Design review of a nanobody against an antibiotic biosynthesis monooxygenase

The target was an antibiotic biosynthesis monooxygenase from Thermodesulfobacteriota.

Target sequence: MWIEAITVRTARLGQCVQLLEDMAAFREQGAIAGPLWFACYRNLEVENEICVHLAWKAEFQVMARTDCGLLIARRFARHGLVHHTLWKQTAYTCFK

Starting nanobody, numbered sequentially rather than by an antibody scheme: EVQLVESGGGLVQAGGSLRLSCVASGITIEDDLLAWYRQPPGNERDWVATIDGDFKMYADSVKGRFTVSRDNAKNTLYLQMNSLEPEDTATYYCWDLDHNIWGQGTLVTVSS

Computed backbone of the complex, before any changes:
């Protein structure tokens, strides 16, 4: 499994809120399809920053920015500084 | 006042082509993320294609056959549908993310 992470710092807090609503609309309308899971986070230390994680199967996909990730990054870039990164999972442990 | 209106639907034989239009009024769609959805008879609405600026994205079932485009001067979104199959039979809707509005739909029927 690998993770495609897209983060943005917006110029204003209201823009961050708008982007969260956009991500909700994408989920509800099925415009984000294909990943194993989709997750959206607010930065607990930086009020005007959010992050989206897309999780992908590792086995056959070249680890590159996906169409879905590029769409999200384009929306984020309208309102701030975007970091679009790829992460390969090396280990996973679930603690009780 | 603010609306999206689809047109260009109809009856077509398998292998044929149709071009759908979605005309916006009361808003300008130039900077908007726009999408096409379809609802097959008796089924849930499915995503078809998205356009945002020059970026385009398609559902796997329509890749290579459908093309989404936009004419900003006419305030119109298009869906070019080629090599149509009976499974493409549905009511097609356009959606504007930025204004969160839907068209009323245009019916496409593909006969075998």
């Amino acid at each position: 499994m690998w993770i495609e992470a897209i983060t943005v710092r917006t110029a204003r807090l209201g823009q961050c809120v708008q982007l969260l609503e956009d991500m909700a609309a994408f989920r509800e309308q099925g415009a984000i399809a294909g990943p194993l899971w989709f997750a959206c986070y607010r930065n607990l230390e930086v009020e005007n920053e959010i992050c989206v994680h897309l999780a992908w199967k590792a086995e056959f996909q070249v680890m590159a920015r996906t169409d879905c990730g590029l769409l999200i990054a384009r929306r984020f870039a309208r309102h701030g500084l975007v970091h679009h990164t790829l992460w390969k999972q090396t280990a996973y442990t679930c603690f009780k | 006042e603010v609306q999206l209106v689809e047109s260009g639907g109809g009856l077509v034989q398998a292998g044929g082509s149709l071009r759908l239009s979605c005309v916006a009024s009361g808003i300008t769609i130039e900077d908007d993320l726009l999408a096409w959805y379809r609802q097959p008879p008796g089924n849930e609405r499915d995503w078809v294609a998205t356009i945002d600026g020059d970026f385009k994205m398609y559902a796997d079932s329509v890749k290579g056959r459908f093309t989404v485009s936009r004419d900003n001067a006419k305030n119109t979104l298009y869906l070019q549908m080629n090599s149509l199959e009976p499974e493409d039979t549905a009511t097609y809707y356009c959606w504007d993310l930025d204004h969160n509005i839907w068209g009323q739909g245009t019916l496409v029927t593909v006969s075998s």

All structures and binding outcomes described here were computed predictions, not measurements.

The first candidate made two swaps in the binder's CDR2, Asp52 to Asn and Phe55 to Leu, and was predicted to be strongly deleterious. In the starting design, Asp52 formed a salt bridge with target Arg75 and a backbone hydrogen bond with Arg74, while Phe55 lay against target Asp67, Leu70, Leu71 and Arg74. The variant, lacking both a charge and an aromatic ring, could not be placed reliably, and the effects of the swaps could not be separated. The starting design remained the incumbent, the best so far and the base for further swaps.

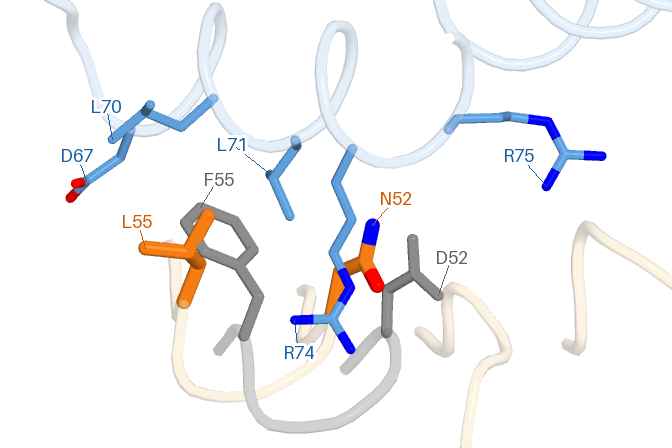
Binder Asp52 to Asn and Phe55 to Leu near target Asp67, Leu70, Leu71, Arg74 and Arg75, with old side chains gray, new ones orange and target residues blue. Dashes in these pictures mark polar contacts in a single prediction; a bond that most other predictions lack is treated as absent in the text.

Swapping binder Asp98 to Gln, in CDR3, was also predicted to be strongly deleterious. The aspartate had formed salt bridges with Arg75 and Arg78, neighbours on one face of a target helix. Glutamine can hydrogen bond but has no charge, and the variant found no dependable binding position, suggesting that polarity alone could not satisfy these arginines.

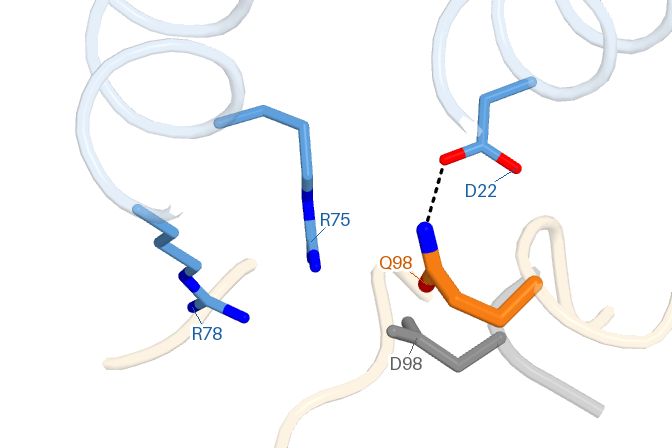
Binder Asp98 to Gln, with target Asp22, Arg75 and Arg78.

The next candidate combined Trp95 to Ser with Asp98 to Glu in the binder's CDR3. It was predicted to be deleterious, though less so than the earlier candidates. Trp95 had rested against target Ala25 and Gln29, a surface that serine is probably too small to cover. Glutamate kept the charge that had paired with target Arg75 and Arg78, but on a longer arm. The modelled complex was too uncertain to show which swap was responsible.

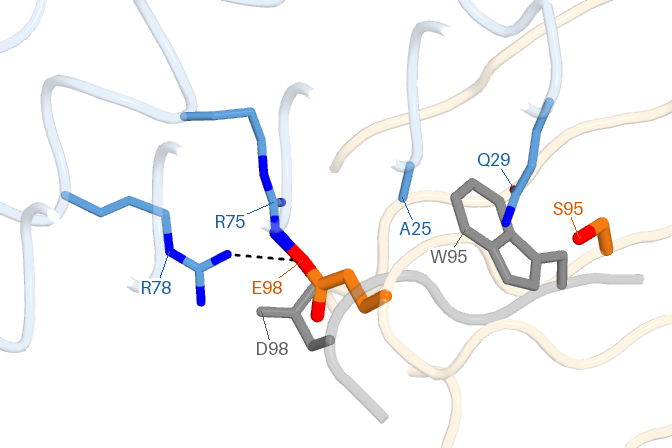
Binder Trp95 to Ser and Asp98 to Glu, with target Ala25, Gln29, Arg75 and Arg78.

Tried alone, binder Asp52 to Asn was predicted to be strongly deleterious. Asparagine has nearly the shape of aspartate and the same backbone, so the likeliest loss was the charge behind the salt bridge to target Arg75. No reliable complex emerged to confirm that. This swap was enough to account for the first candidate's decline, leaving the effect of leucine at binder position 55 unknown.

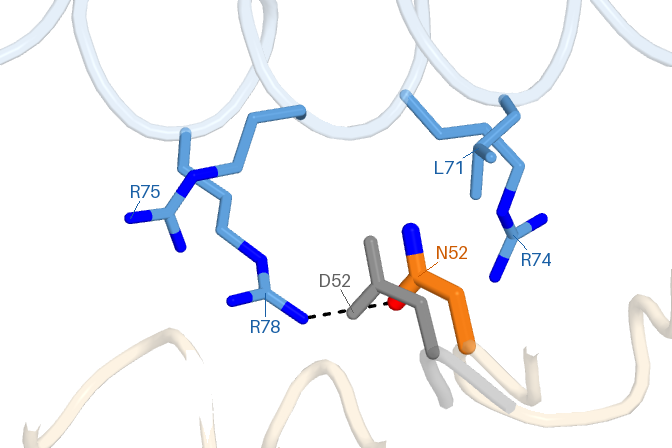
Binder Asp52 to Asn, with target Leu71, Arg74, Arg75 and Arg78.

In the binder's CDR1, Leu33 to Val drew a strongly deleterious prediction. Leu33 had nestled against target Phe26, Leu71 and Arg75, linking two helical stretches. Valine is also nonpolar, but it is shorter and branches closer to the backbone. Its contacts could not be established, but it may have lacked the reach to fill that space.

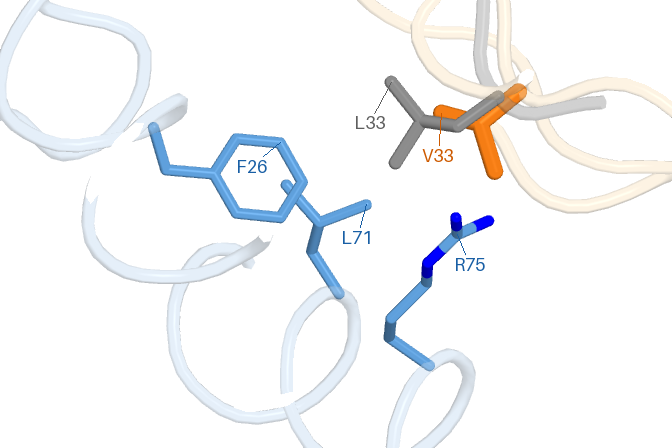
Binder Leu33 to Val, with target Phe26, Leu71 and Arg75.

A candidate carrying binder Asp32 to Tyr in CDR1 and Phe55 to Asp in CDR2 was predicted to be severely deleterious. Asp32 had only grazed target Arg75, whereas Phe55 had covered the patch around target Leu70 and Leu71. An aspartate there would bring a charge against nonpolar side chains and close to the like charge of target Asp67. That was a plausible cause, but the variant had no trustworthy placement and the tyrosine could also have contributed.

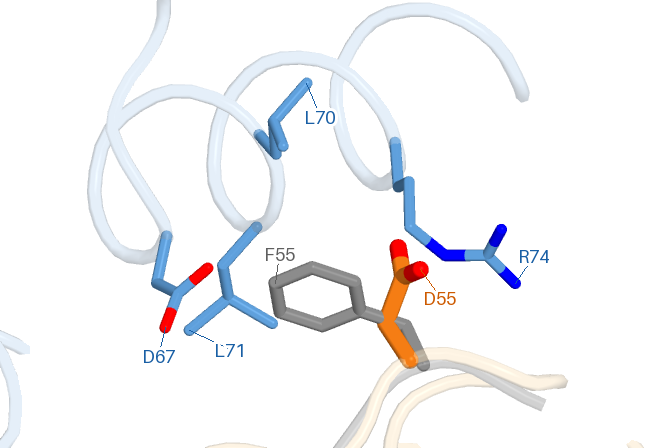
Binder Phe55 to Asp, overlaid on the earlier design's pose, with target Asp67, Leu70, Leu71 and Arg74.

For binder Asp98 to Trp, the prediction was strongly deleterious. Tryptophan can stack against arginine, but it cannot reproduce the salt bridges to target Arg75 and Arg78, and it needs far more room. With no convincing bound arrangement, there was no sign that stacking could stand in for charge pairing.

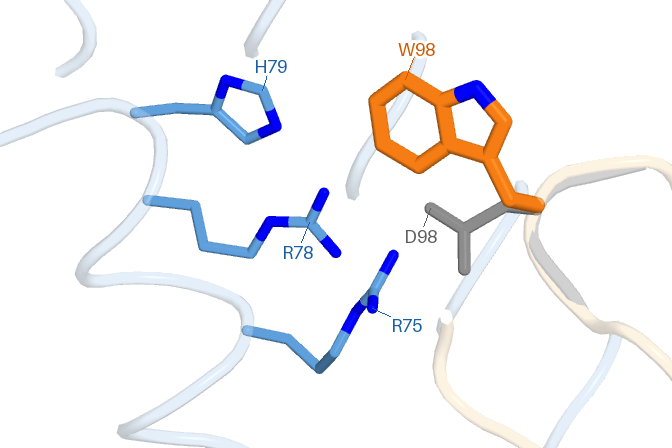
Binder Asp98 to Trp, overlaid on the earlier design's pose, with target Arg75, Arg78 and His79.

One position earlier in CDR3, binder Leu97 to Pro was predicted to be highly deleterious. The leucine had leaned on target Asp22 and Phe26. Proline projects less far, restricts the backbone and removes its amide hydrogen. Either lost packing or a distorted loop beside binder Asp98 could have explained why the variant's position became uncertain.

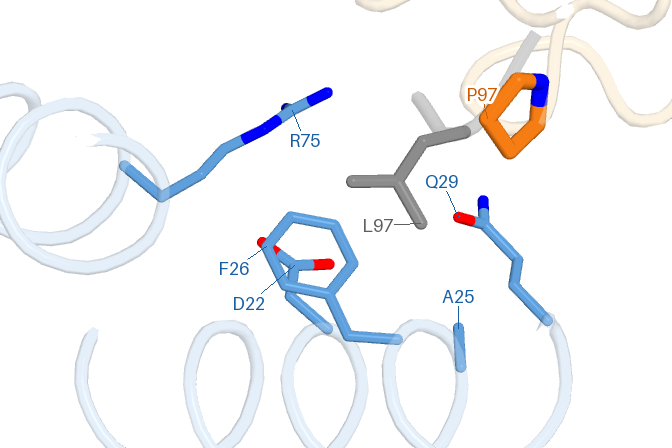
Binder Leu97 to Pro, with target Asp22, Ala25, Phe26, Gln29 and Arg75.

Together, Thr50 to Gln and Asp52 to Gly in the binder's CDR2 were predicted to be strongly deleterious. Thr50 had touched target Leu71, and glutamine put a longer polar group at that nonpolar spot. Glycine removed the carboxylate that had paired with target Arg75 and may have loosened the loop. No clear complex formed in the model, and since losing the charge at position 52 had already been costly, little could be concluded about glutamine.

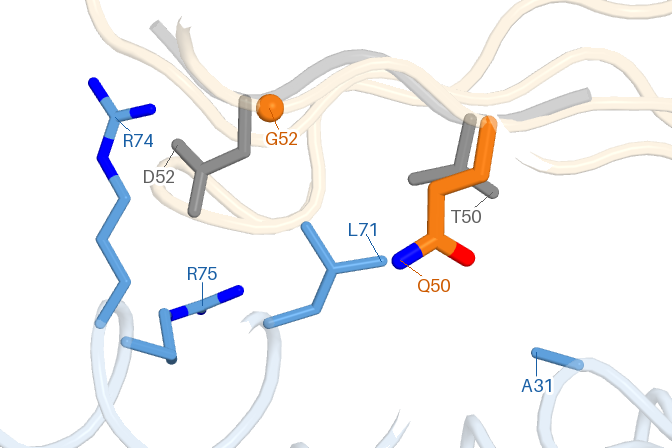
Binder Thr50 to Gln and Asp52 to Gly, with target Ala31, Leu71, Arg74 and Arg75.

Changing binder Asp98 to Ile was predicted to be strongly deleterious. A branched hydrocarbon offered target Arg75 and Arg78 neither a charge nor a side-chain hydrogen bond, and the binder could not be positioned with confidence. Polar, aromatic and aliphatic replacements had now fared alike, pointing to the missing negative charge as their shared problem.

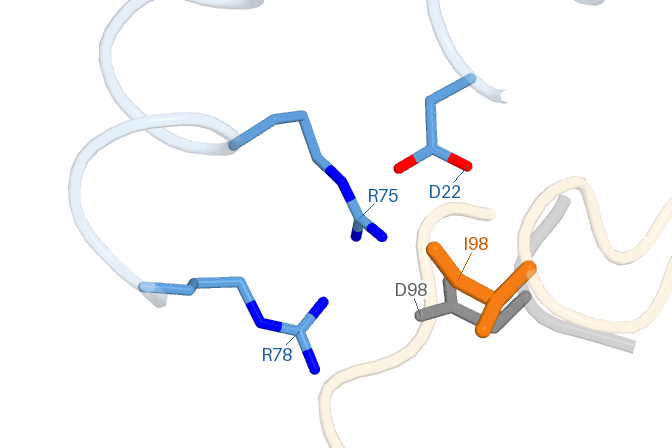
Binder Asp98 to Ile, overlaid on the earlier design's pose, with target Asp22, Arg75 and Arg78.

Binder Thr50 to Arg, as a single swap, was predicted to be severely deleterious. It replaced a small residue beside target Leu71 with a long, positively charged one. The resulting geometry was unreliable, but burying a charge against leucine, near a helix already bearing target Arg74 and Arg75, would be expected to weaken binding.

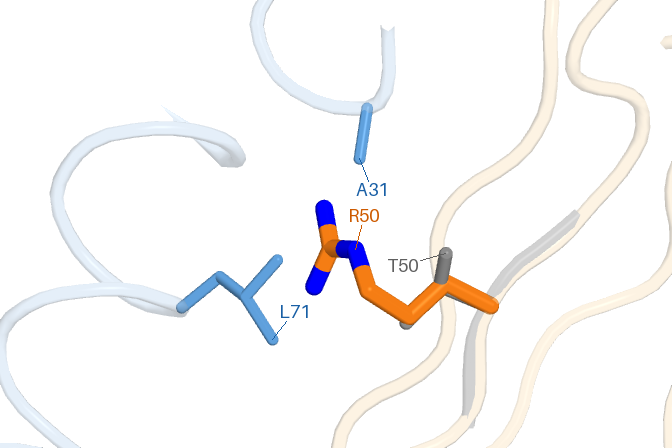
Binder Thr50 to Arg, overlaid on the earlier design's pose, with target Ala31 and Leu71.

The candidate with binder Phe55 to His was predicted to be deleterious. Histidine kept the phenylalanine's contacts with target Leu70 and Arg74 but lost those with Asp67 and Leu71. Its smaller, more polar ring seemed a poorer cover for the leucines, suggesting that a flat ring was not sufficient here.

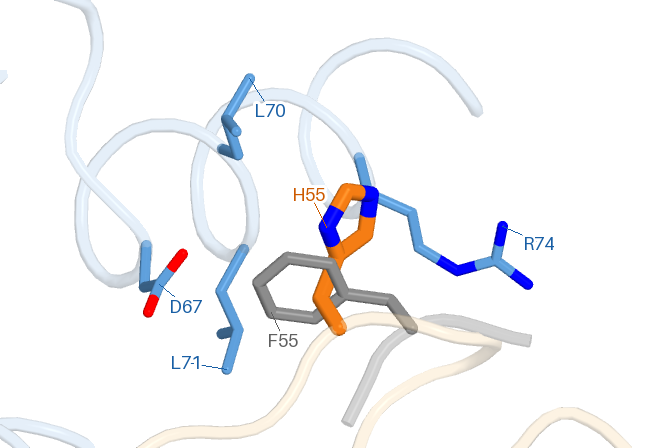
Binder Phe55 to His, with target Asp67, Leu70, Leu71 and Arg74.

At the same binder position, Phe55 to Val was predicted to be neutral. Valine gave up target Asp67 and Arg74 but held on to Leu70 and Leu71. Elsewhere, binder Trp47 gained contact with target Ala33 and binder Met57 with target Ile32, while binder Leu33 parted from target Arg75. Set beside histidine, this suggested that nonpolar contact with the leucines mattered more than aromaticity, although the gains nearby may have compensated. The swap was not carried forward.

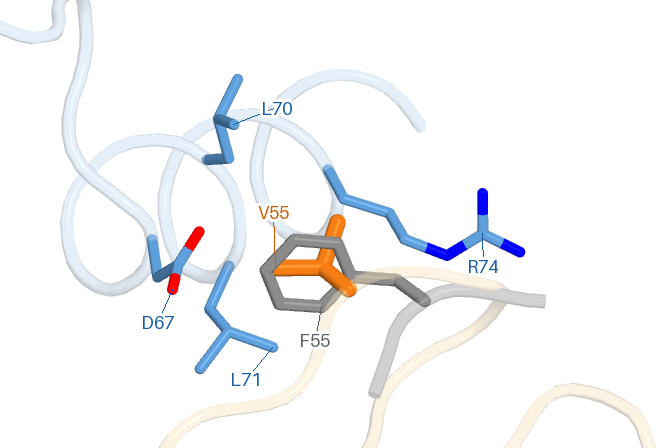
Binder Phe55 to Val, with target Asp67, Leu70, Leu71 and Arg74.

Back in CDR3, binder Leu97 to Phe was predicted to be beneficial, and this candidate became the incumbent. Phenylalanine retained target Asp22 and Phe26 and also reached Ala25 and Arg75. Its broad ring plausibly filled the space between the helical stretches better, with a face suited to both an aromatic neighbour and an arginine. The gain came despite losses elsewhere: binder Thr50 eased away from target Leu71, binder Trp95 left target Ala25, and binder Asp52 lost its salt bridge to target Arg75.

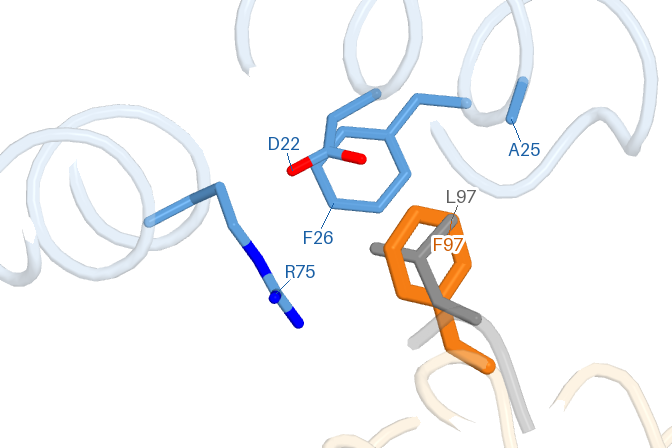
Binder Leu97 to Phe, with target Asp22, Ala25, Phe26 and Arg75.

On the new incumbent, binder Asp54 to Asn in CDR2 with Asp98 to Leu in CDR3 was predicted to be strongly deleterious. Asp54 had made only glancing contact with target Arg74, whereas Asp98 still paired with target Arg75 and Arg78. The variant had no well-defined position on the target. Earlier single swaps made the loss of Asp98 the likelier cause, though Asp54 was never changed alone.

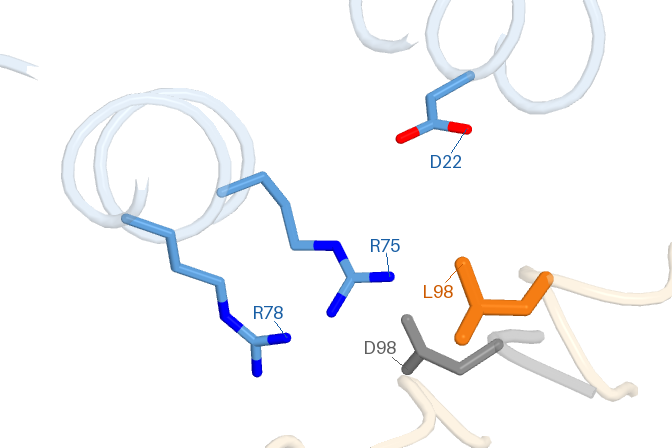
Binder Asp98 to Leu, with target Asp22, Arg75 and Arg78.

Swapping binder Phe97 to Ala gave a strongly deleterious prediction. A methyl group could hardly span target Asp22, Ala25, Phe26 and Arg75 as the ring had, and the modelled complex became unreliable. Together with the proline and leucine results, this suggested that the position needed a large nonpolar side chain extending well out from the loop.

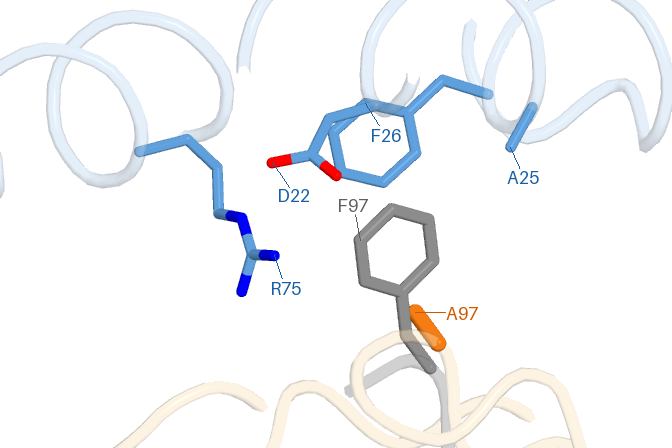
Binder Phe97 to Ala, with target Asp22, Ala25, Phe26 and Arg75.

In CDR1, binder Asp31 to Gly was predicted to be neutral. The contact with target Arg78 was a backbone hydrogen bond, and glycine preserved it. Unlike binder Asp52 and Asp98, this aspartate had formed no salt bridge, which probably explained why its side chain was dispensable. The incumbent kept Asp31.

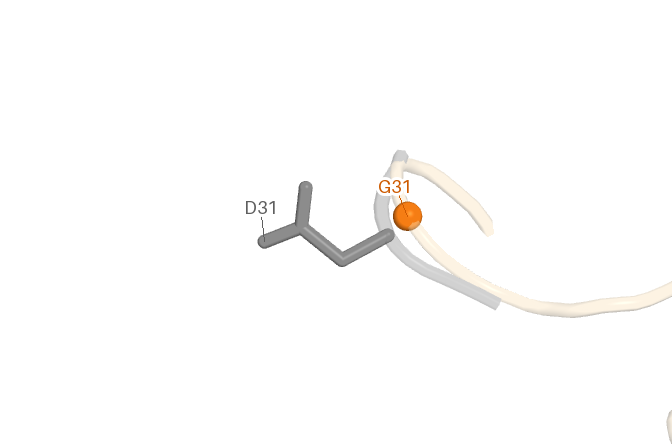
Binder Asp31 to Gly, with no target residue near enough to be drawn.

Another candidate paired binder Thr28 to Asp in CDR1 with Thr50 to Phe in CDR2. It was predicted to be beneficial, and both swaps joined Phe97 in the incumbent. Position 28 had no consistent target contact before or after. Thr50 by then only brushed target Leu71, whereas phenylalanine settled against both Leu71 and the target's loop residue Ala31. That nonpolar fit was the more visible explanation, and it suggested that arginine had suffered from its charge or shape more than its bulk. Neither swap was tried alone, however, so a longer-range effect of Asp28 remained possible.

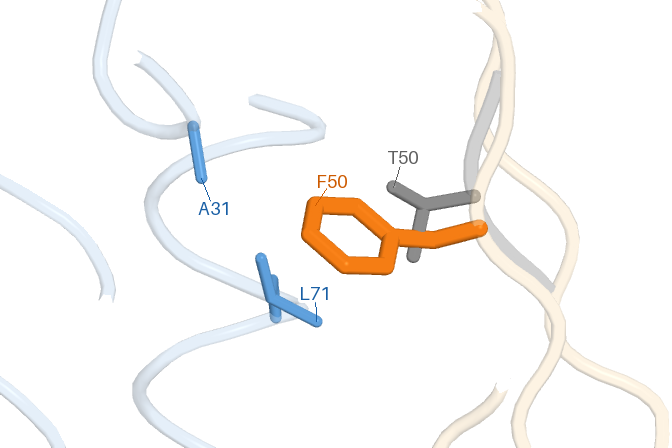
Binder Thr50 to Phe, with target Ala31 and Leu71.

Combining binder Asp52 to Trp with Phe97 to Tyr was predicted to be strongly deleterious. In the incumbent, Asp52 made both its backbone hydrogen bond and a salt bridge with target Arg74, and tryptophan traded that charge for bulk. Tyrosine added a hydroxyl to the ring lodged among target Asp22, Ala25, Phe26 and Arg75. The variant could not be placed credibly. The lost charge matched earlier declines at position 52, so tolerance for tyrosine remained unresolved.

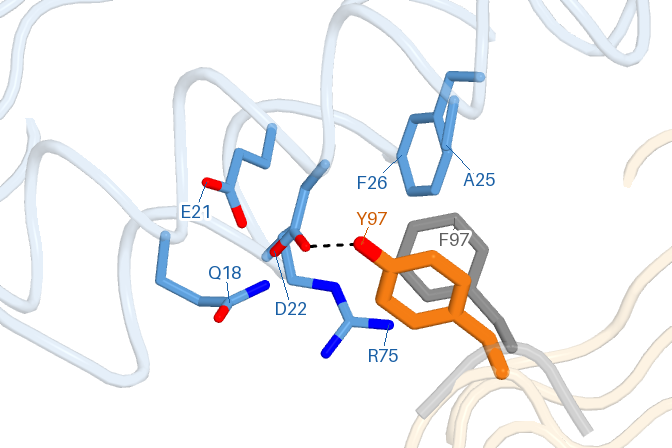
Binder Phe97 to Tyr, with target Gln18, Glu21, Asp22, Ala25, Phe26 and Arg75.

The best design overall carried Thr28 to Asp, Thr50 to Phe and Leu97 to Phe. Relative to the start, the combination was predicted to be strongly beneficial, and its interface was modelled with moderate confidence.

Final nanobody sequence: EVQLVESGGGLVQAGGSLRLSCVASGIDIEDDLLAWYRQPPGNERDWVAFIDGDFKMYADSVKGRFTVSRDNAKNTLYLQMNSLEPEDTATYYCWDFDHNIWGQGTLVTVSS

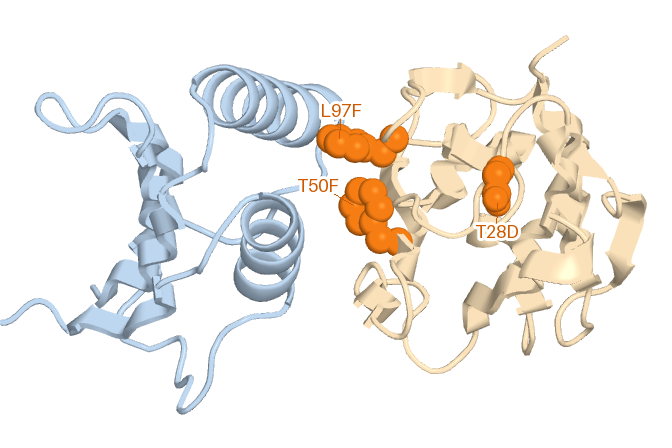
The whole final complex, with the target pale blue, the binder pale orange and the side chains that differ from the start as orange spheres.

The predictions favored a binder that met the target's helical arginines with negative charge. In the final design, binder Asp98 paired with target Arg75 and Arg78, and binder Asp52 with target Arg74. Every candidate that removed either charge fared far worse, even with an amide of similar size. Glutamate at position 98 appeared only in a deleterious pair of swaps, so aspartate was the best-supported choice at both sites.

Beside those charges, the predictions favored nonpolar side chains long enough to cover target Phe26, Leu70 and Leu71. On the binder, that meant phenylalanine at 97, leucine rather than valine at 33, and phenylalanine or valine at 55. Phenylalanine at 50 was favored too, though only tested alongside Asp28. Binder Met57 lay against target Asp67, Cys68 and Leu71, and binder Tyr37 and Trp95 held target Gln29, but no single swap tested their importance. Binder position 31 made a backbone contact and tolerated glycine.

The changes the predictions argued against were neutralizing binder position 52 or 98, shortening the side chain at 33, placing alanine or proline at 97, and bringing polar or charged groups to the target's leucine patch, as arginine at 50 and histidine at 55 did.